Designing a nanobody against a Curtissbacteria peptidase

The surface this nanobody covers is mostly beta strand, rich in aromatic and aliphatic side chains, with a little loop alongside. It belongs to a peptidase S24/S26A/S26B/S26C domain-containing protein from Candidatus Curtissbacteria. All structures and outcomes here are computed predictions, untested by experiment.

Target sequence: MRLLPFSRFIVHEHSMIPAYKPGDHVLTFNWSLPRVGDVVVFMQQGKSFIKRIEKVENGEVFISGDNKKESAKFSPIDQKDIIGKVIFRY

Starting nanobody: EVQLVESGGGLVQPGGSLTLSCAASGFTFSNYVMAWYRQAPGKKRELVAGVLPNGRAVYMDSVKGRFTISRDNAKNSVYLQMNSLRAEDTAVYYCAAMSLSFDGRDYWGQGTLVTVSS

Folding the sequences together gives this model.
């Protein structure tokens, strides 16, 4: 039996440098309400992503990468697509 | 052989306090998230609190402000300080270890009974 509410991920993207770099492992806590400043892992179209919450408005969660050189605009996400808040990097 | 040995359970009146302890052996303690779960009669086992190798803790909402989880990495031990106990806290409490490795195995203790009753 797996211990919920934790999930493990490996970072593959560059959007959160310097806080999280490719090859880092992260642990999420899956039952946190989203808050501004949290780093979250979420799912879109079968892929997982790591980003920081900029604001939460009308049930939409606005996210961005920390890496200014890779600051692609990202559409707001639904809270239900958030897997969890990153609580540990290792 | 992995062992998780709980102690500290017992009978306590509402408003009282207990400290649960869990002694761990047989695995690299610093590679594990340690947690306390509980299971009341007729209910599913639920997370109470977890503590990361760096000491950061997470709690379920129903115990925040009343319970404190901690770990002592030098003694391979994890603790749950339970204050302001209520009847609904009555359950068997289980120590658990969750591997940070994707291919690691998770472990459970045998449980210690906490009864909160007048």
């Amino acid at each position: 039996m797996r211990l919920l509410p934790f999930s493990r991920f490996i970072v593959h993207e560059h959007s959160m440098i310097p806080a999280y770099k490719p090859g880092d492992h992260v642990l999420t806590f899956n039952w946190s309400l989203p808050r501004v400043g949290d780093v979250v892992v979420f799912m879109q179209q079968g892929k997982s992503f790591i980003k920081r919450i900029e604001k939460v408005e009308n049930g939409e969660v606005f996210i961005s990468g920390d890496n200014k050189k890779e600051s692609a605009k990202f559409s707001p996400i639904d809270q239900k697509d958030i897997i969890g808040k990153v609580i540990f990097r290792y | 052989e992995v062992q998780l040995v709980e102690s500290g359970g017992g009978l306590v009146q509402p408003g009282g306090s207990l400290t649960l302890s869990c002694a761990a052996s047989g695995f690299t303690f610093s590679n594990y998230v340690m947690a306390w779960y509980r299971q009341a009669p007729g209910k599913k086992r639920e997370l109470v609190a977890g503590v990361l190798p760096n000491g950061r803790a997470v709690y379920m909402d129903s115990v925040k402000g009343r319970f404190t989880i901690s770990r002592d990495n030098a003694k391979n031990s994890v603790y749950l300080q339970m204050n302001s106990l209520r009847a609904e806290d009555t359950a068997v409490y289980y120590c658990a270890a969750m591997s940070l490795s994707f291919d690691g195995r998770d472990y459970w203790g045998q449980g210690t009974l906490v009864t909160v009753s007048s």

Numbering is sequential along each chain and follows no antibody scheme. Each new design is made from, and compared with, the working design, meaning the best so far.

What happens when the starting nanobody takes V33Q, A97F and F102W together?

Prediction: Binding is expected to be greatly impaired, and no reliable complex emerges. Originally, binder Val33 in CDR1 rests against target Phe6, while in CDR3 Ala97 has no lasting contact and Phe102 meets target Arg8, Phe9, Ile10 and His25. Added polarity or added bulk could be responsible, but the substitutions cannot be judged separately.

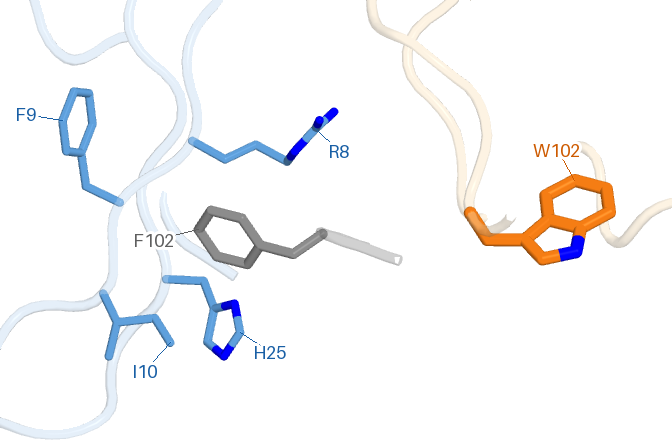
F102W is laid onto the earlier pose, with the old side chain gray, the new one orange and target Arg8, Phe9, Ile10 and His25 blue. Here and below, any dashes link polar atoms that lie close in one sampled model; only those that persist from model to model count as bonds in the text.

How does V58F in CDR2 fare?

Prediction: It is predicted to impair binding. Binder Val58 lies against target Phe6 and Phe29, and with phenylalanine the nanobody cannot be placed reliably. Another ring suits these neighbours chemically, but there may be no room for it.

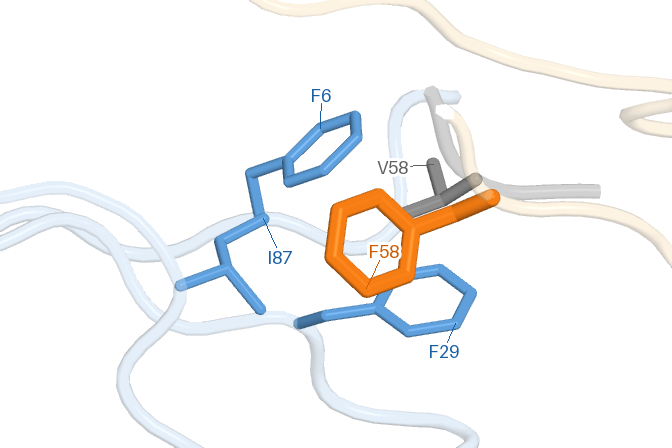
V58F is shown with target Phe6, Phe29 and Ile87.

What does adding a hydroxyl through F102Y do?

Prediction: Predicted affinity is about the same, so Phe102 stays. The tyrosine only grazes target Arg8 and gives up the ring's other contacts, which suggests that this packing contributes little.

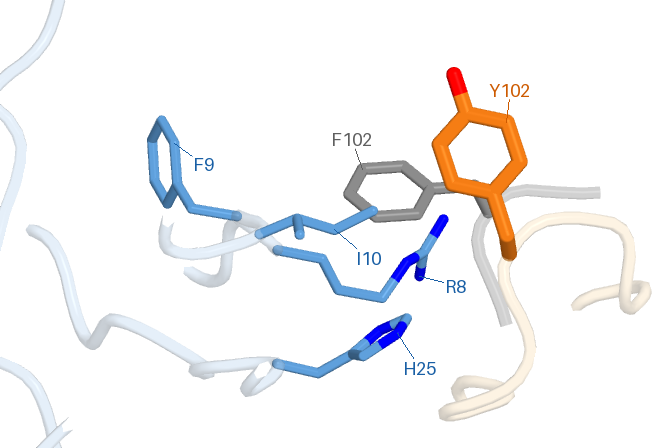
F102Y appears beside target Arg8, Phe9, Ile10 and His25.

What if R56E reverses a charge in CDR2?

Prediction: Modelled binding is essentially unchanged, and the substitution is not kept. Binder Arg56 touches target Ile87 and hydrogen-bonds to its backbone, but sits near the target's positive Lys85. Glutamate only brushes Ile87, so relief from repulsion may offset the lost contacts.

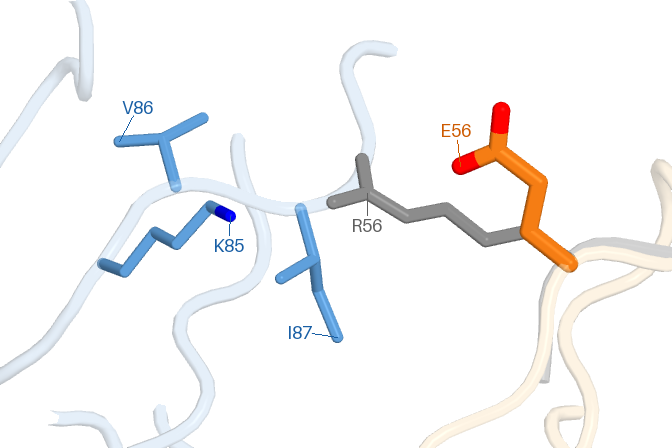
R56E is shown with target Lys85, Val86 and Ile87.

How does the interface respond to L100W in CDR3?

Prediction: Predicted affinity is lower. Binder Leu100 nestles among target Leu27, Phe88 and Tyr90 and makes a backbone hydrogen bond to Tyr90. Tryptophan yields no dependable arrangement, perhaps because its rigid rings do not fit there.

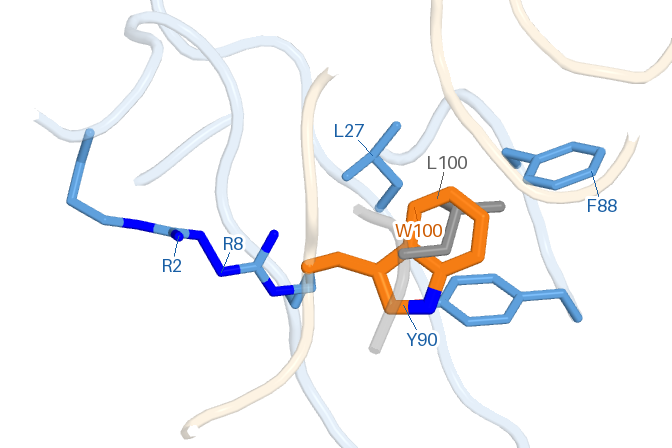
L100W is laid onto the earlier pose near target Leu27, Phe88 and Tyr90.

What about a neutral amide in CDR2, with R56N?

Prediction: This is predicted to improve binding, and it becomes the working design. Binder Asn56 has no persistent target contact, giving up arginine's hold on Ile87, while framework Leu47 gains contact with target Trp31. Removing the positive charge near target Lys85 may help, but glutamate removes it too without benefit, so charge alone is not the explanation.

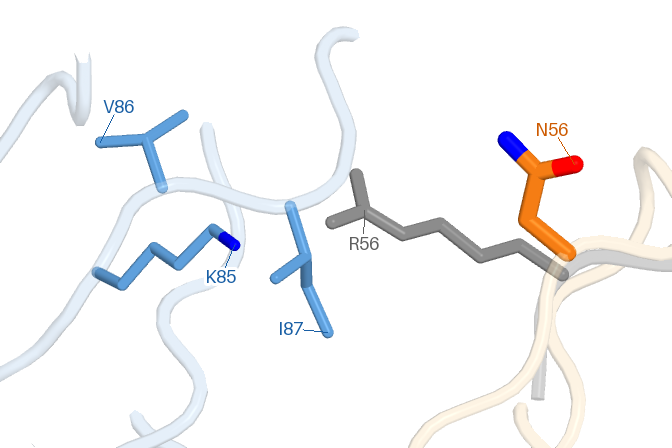
R56N appears with target Lys85, Val86 and Ile87.

What follows from L100M?

Prediction: Predicted affinity is lower. Methionine preserves the contacts with target Phe88 and Tyr90, including the backbone hydrogen bond, but loses target Leu27. Taken with the tryptophan result, this suggests that leucine's branched shape matters.

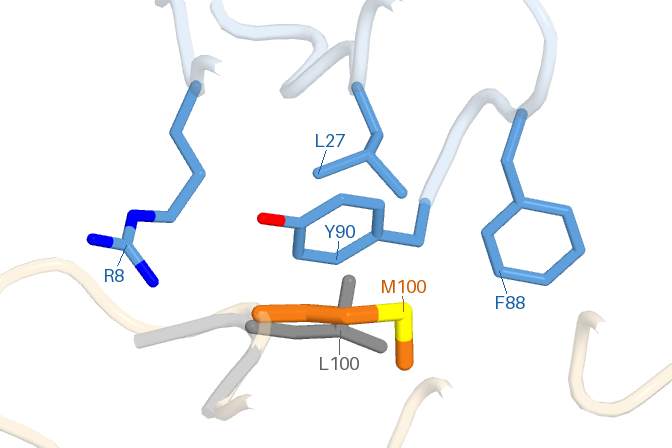
L100M is shown among target Arg8, Leu27, Phe88 and Tyr90.

What does shortening a side chain with V58A do?

Prediction: It is predicted to impair binding severely. The modelled complex becomes uncertain, plausibly because alanine is too short to replace valine against target Phe6 and Phe29.

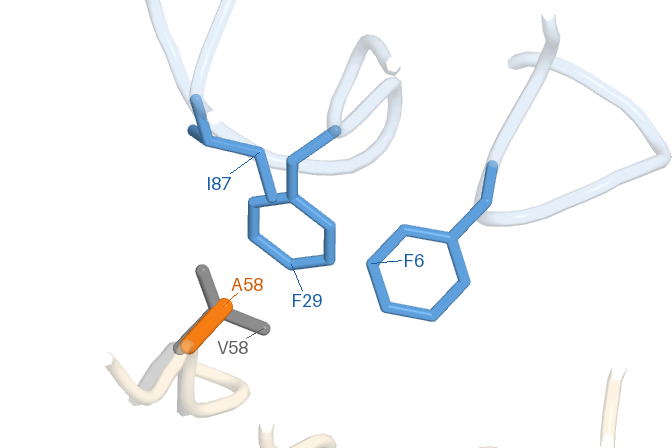
V58A appears beside target Phe6, Phe29 and Ile87.

How does V33W in CDR1 compare?

Prediction: Predicted affinity is much lower. Valine sits against target Phe6, whereas tryptophan leaves no trustworthy structure to inspect. Crowding is a reasonable guess.

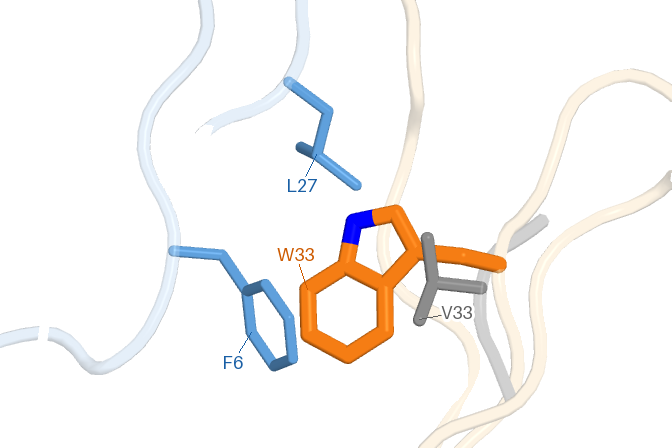
V33W is shown with target Phe6 and Leu27.

What is the effect of Y59V in CDR2?

Prediction: The substitution is predicted to impair binding. Binder Tyr59 only skims target Phe29, and valine makes no stable contact. Neighbouring Val58 also loses its contact with target Phe6, so the tyrosine may help position it.

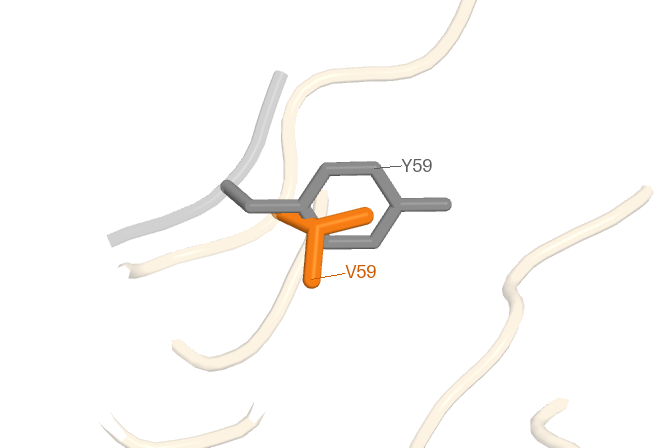
Y59V is shown with no target residue close enough to draw.

What if V58M introduces a flexible side chain?

Prediction: Predicted affinity is lower, and the nanobody's placement is unclear. Methionine, phenylalanine and alanine all fall short of valine, suggesting that the space by target Phe6 and Phe29 favors its particular size and branching.

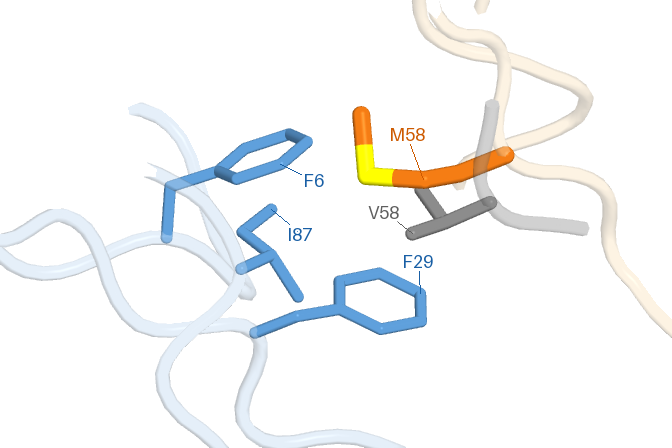
V58M appears with target Phe6, Phe29 and Ile87.

How does L52A in CDR2 turn out?

Prediction: Predicted affinity is higher, and L52A joins R56N in the working design. Leucine touches target Ile87 and Phe88, while alanine keeps only Phe88. Binder Asn56 now hydrogen-bonds to the backbone of target Ile87 and binder Val33 reaches target Leu27, although binder Phe102 loses target Phe9. The smaller side chain may let its neighbours settle closer.

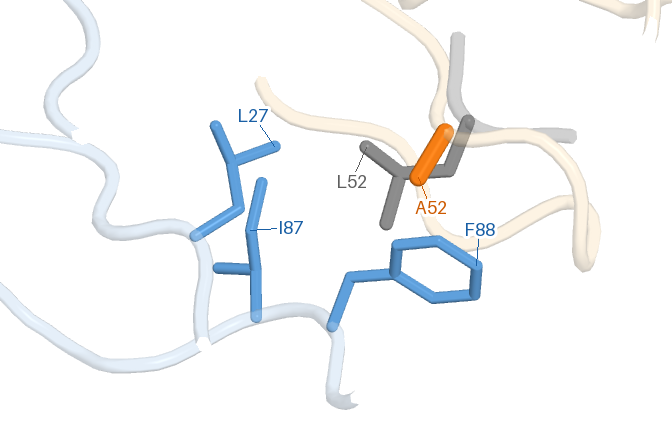
L52A is shown with target Leu27, Ile87 and Phe88.

What does N56W bring?

Prediction: It is predicted to impair binding greatly. Tryptophan trades the hydrogen bond to target Ile87 for packing against Ile87 and Phe88. Elsewhere, binder Tyr37 and Met98 meet target Leu3, Tyr37 hydrogen-bonds to the backbone of target Leu4, and binder Leu47 loses target Trp31. These scattered changes suggest that the nanobody shifts to a less favorable position despite its new contacts.

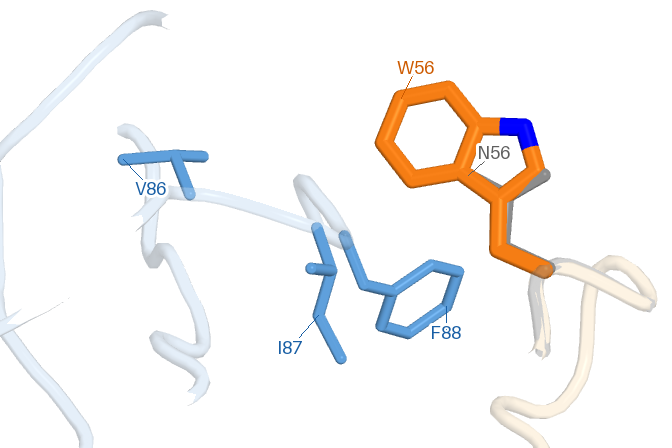
N56W appears beside target Val86, Ile87 and Phe88.

What happens when A52L, M98F and F102Y are combined?

Prediction: Predicted affinity is much lower. Binder Leu52 regains target Ile87, but the Asn56 hydrogen bond disappears, as does the contact of binder Val33 with target Leu27. In CDR3, Phe98 loses methionine's contact with target Phe6, and Tyr102 merely brushes target Arg8 where phenylalanine lies against Arg8 and Ile10. Undoing L52A probably contributes, though each substitution's share is unknown.

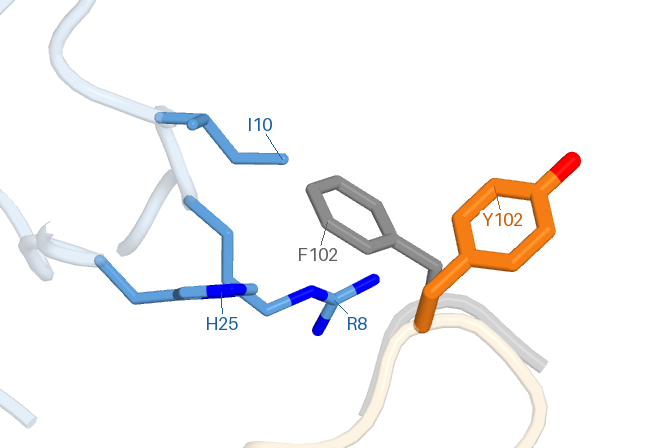
F102Y is shown with target Arg8, Ile10 and His25.

How do M98Y, S101N and D103G in CDR3 fare together?

Prediction: They are predicted to improve binding, and all three enter the working design. Binder Tyr98 keeps methionine's contact with target Phe6, hydrogen-bonds to that residue's backbone, and reaches target Arg8 and Leu27. Binder Asn101 makes a backbone hydrogen bond to Arg8, which serine only grazes. Neither Asp103 nor Gly103 engages the target steadily. Pairing an aromatic ring with hydrogen bonds plausibly suits this strand, but no single substitution can take the credit.

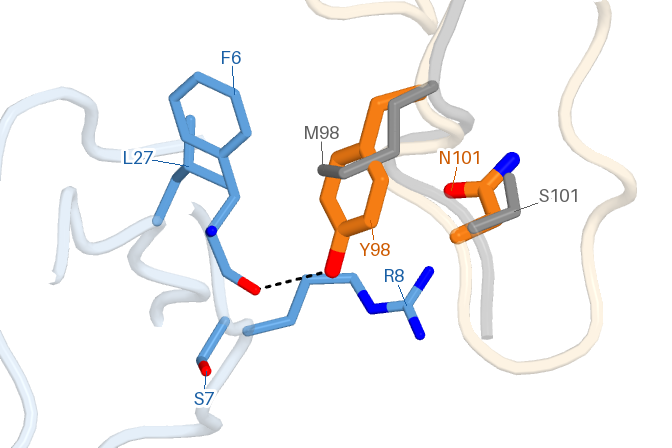
M98Y and S101N appear with target Phe6, Ser7, Arg8 and Leu27.

What does P53L do in CDR2?

Prediction: Predicted affinity is lower, so proline stays. Both side chains rest on target Phe88, and the contacts do not explain the difference.

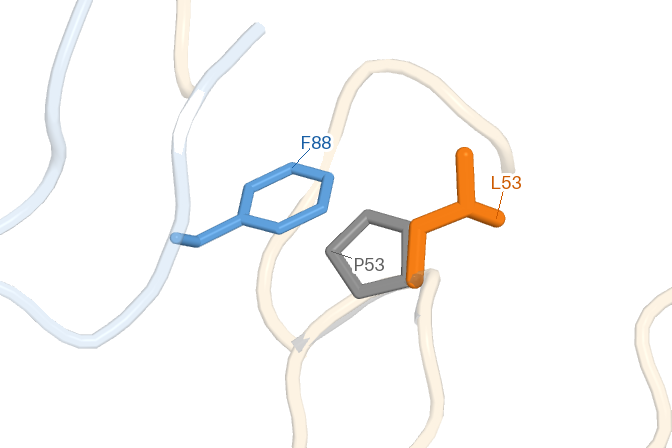
P53L is shown beside target Phe88.

The best design overall carries L52A, R56N, M98Y, S101N and D103G. Its predicted affinity is much higher than that of the starting nanobody, and its interface is modelled with moderate confidence.

Final nanobody: EVQLVESGGGLVQPGGSLTLSCAASGFTFSNYVMAWYRQAPGKKRELVAGVAPNGNAVYMDSVKGRFTISRDNAKNSVYLQMNSLRAEDTAVYYCAAYSLNFGGRDYWGQGTLVTVSS

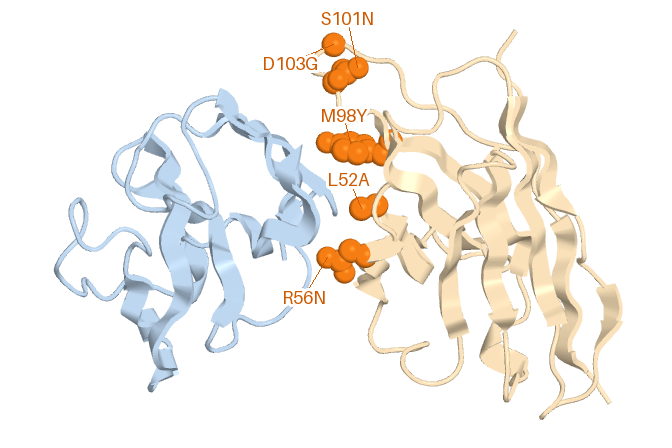
The whole final complex shows the target in pale blue and the binder in pale orange, with side chains that differ from the start as orange spheres.

Against this target, the predictions favor modestly sized hydrophobic side chains on the nonpolar surface: binder Val33 on target Phe6 and Leu27, binder Val58 on target Phe6, Phe29 and Ile87, and binder Leu100 among target Leu27, Phe88 and Tyr90. Framework Leu47 and Met60 cover target Trp31. Near target Ile87 and Phe88, the preferred CDR2 has a small Ala52, Pro53 and a neutral Asn56 that bonds to the target backbone. Along target Phe6 to Arg8, the preferred CDR3 combines Tyr98, Asn101 and Gly103, with Ser99 and Asn101 supplying backbone hydrogen bonds, while position 102 tolerates either phenylalanine or tyrosine in the starting design. The predictions argue against tryptophan at binder positions 33, 56 and 100, against resizing Val58, and against assuming that a residue with little contact, such as Tyr59, is free to change.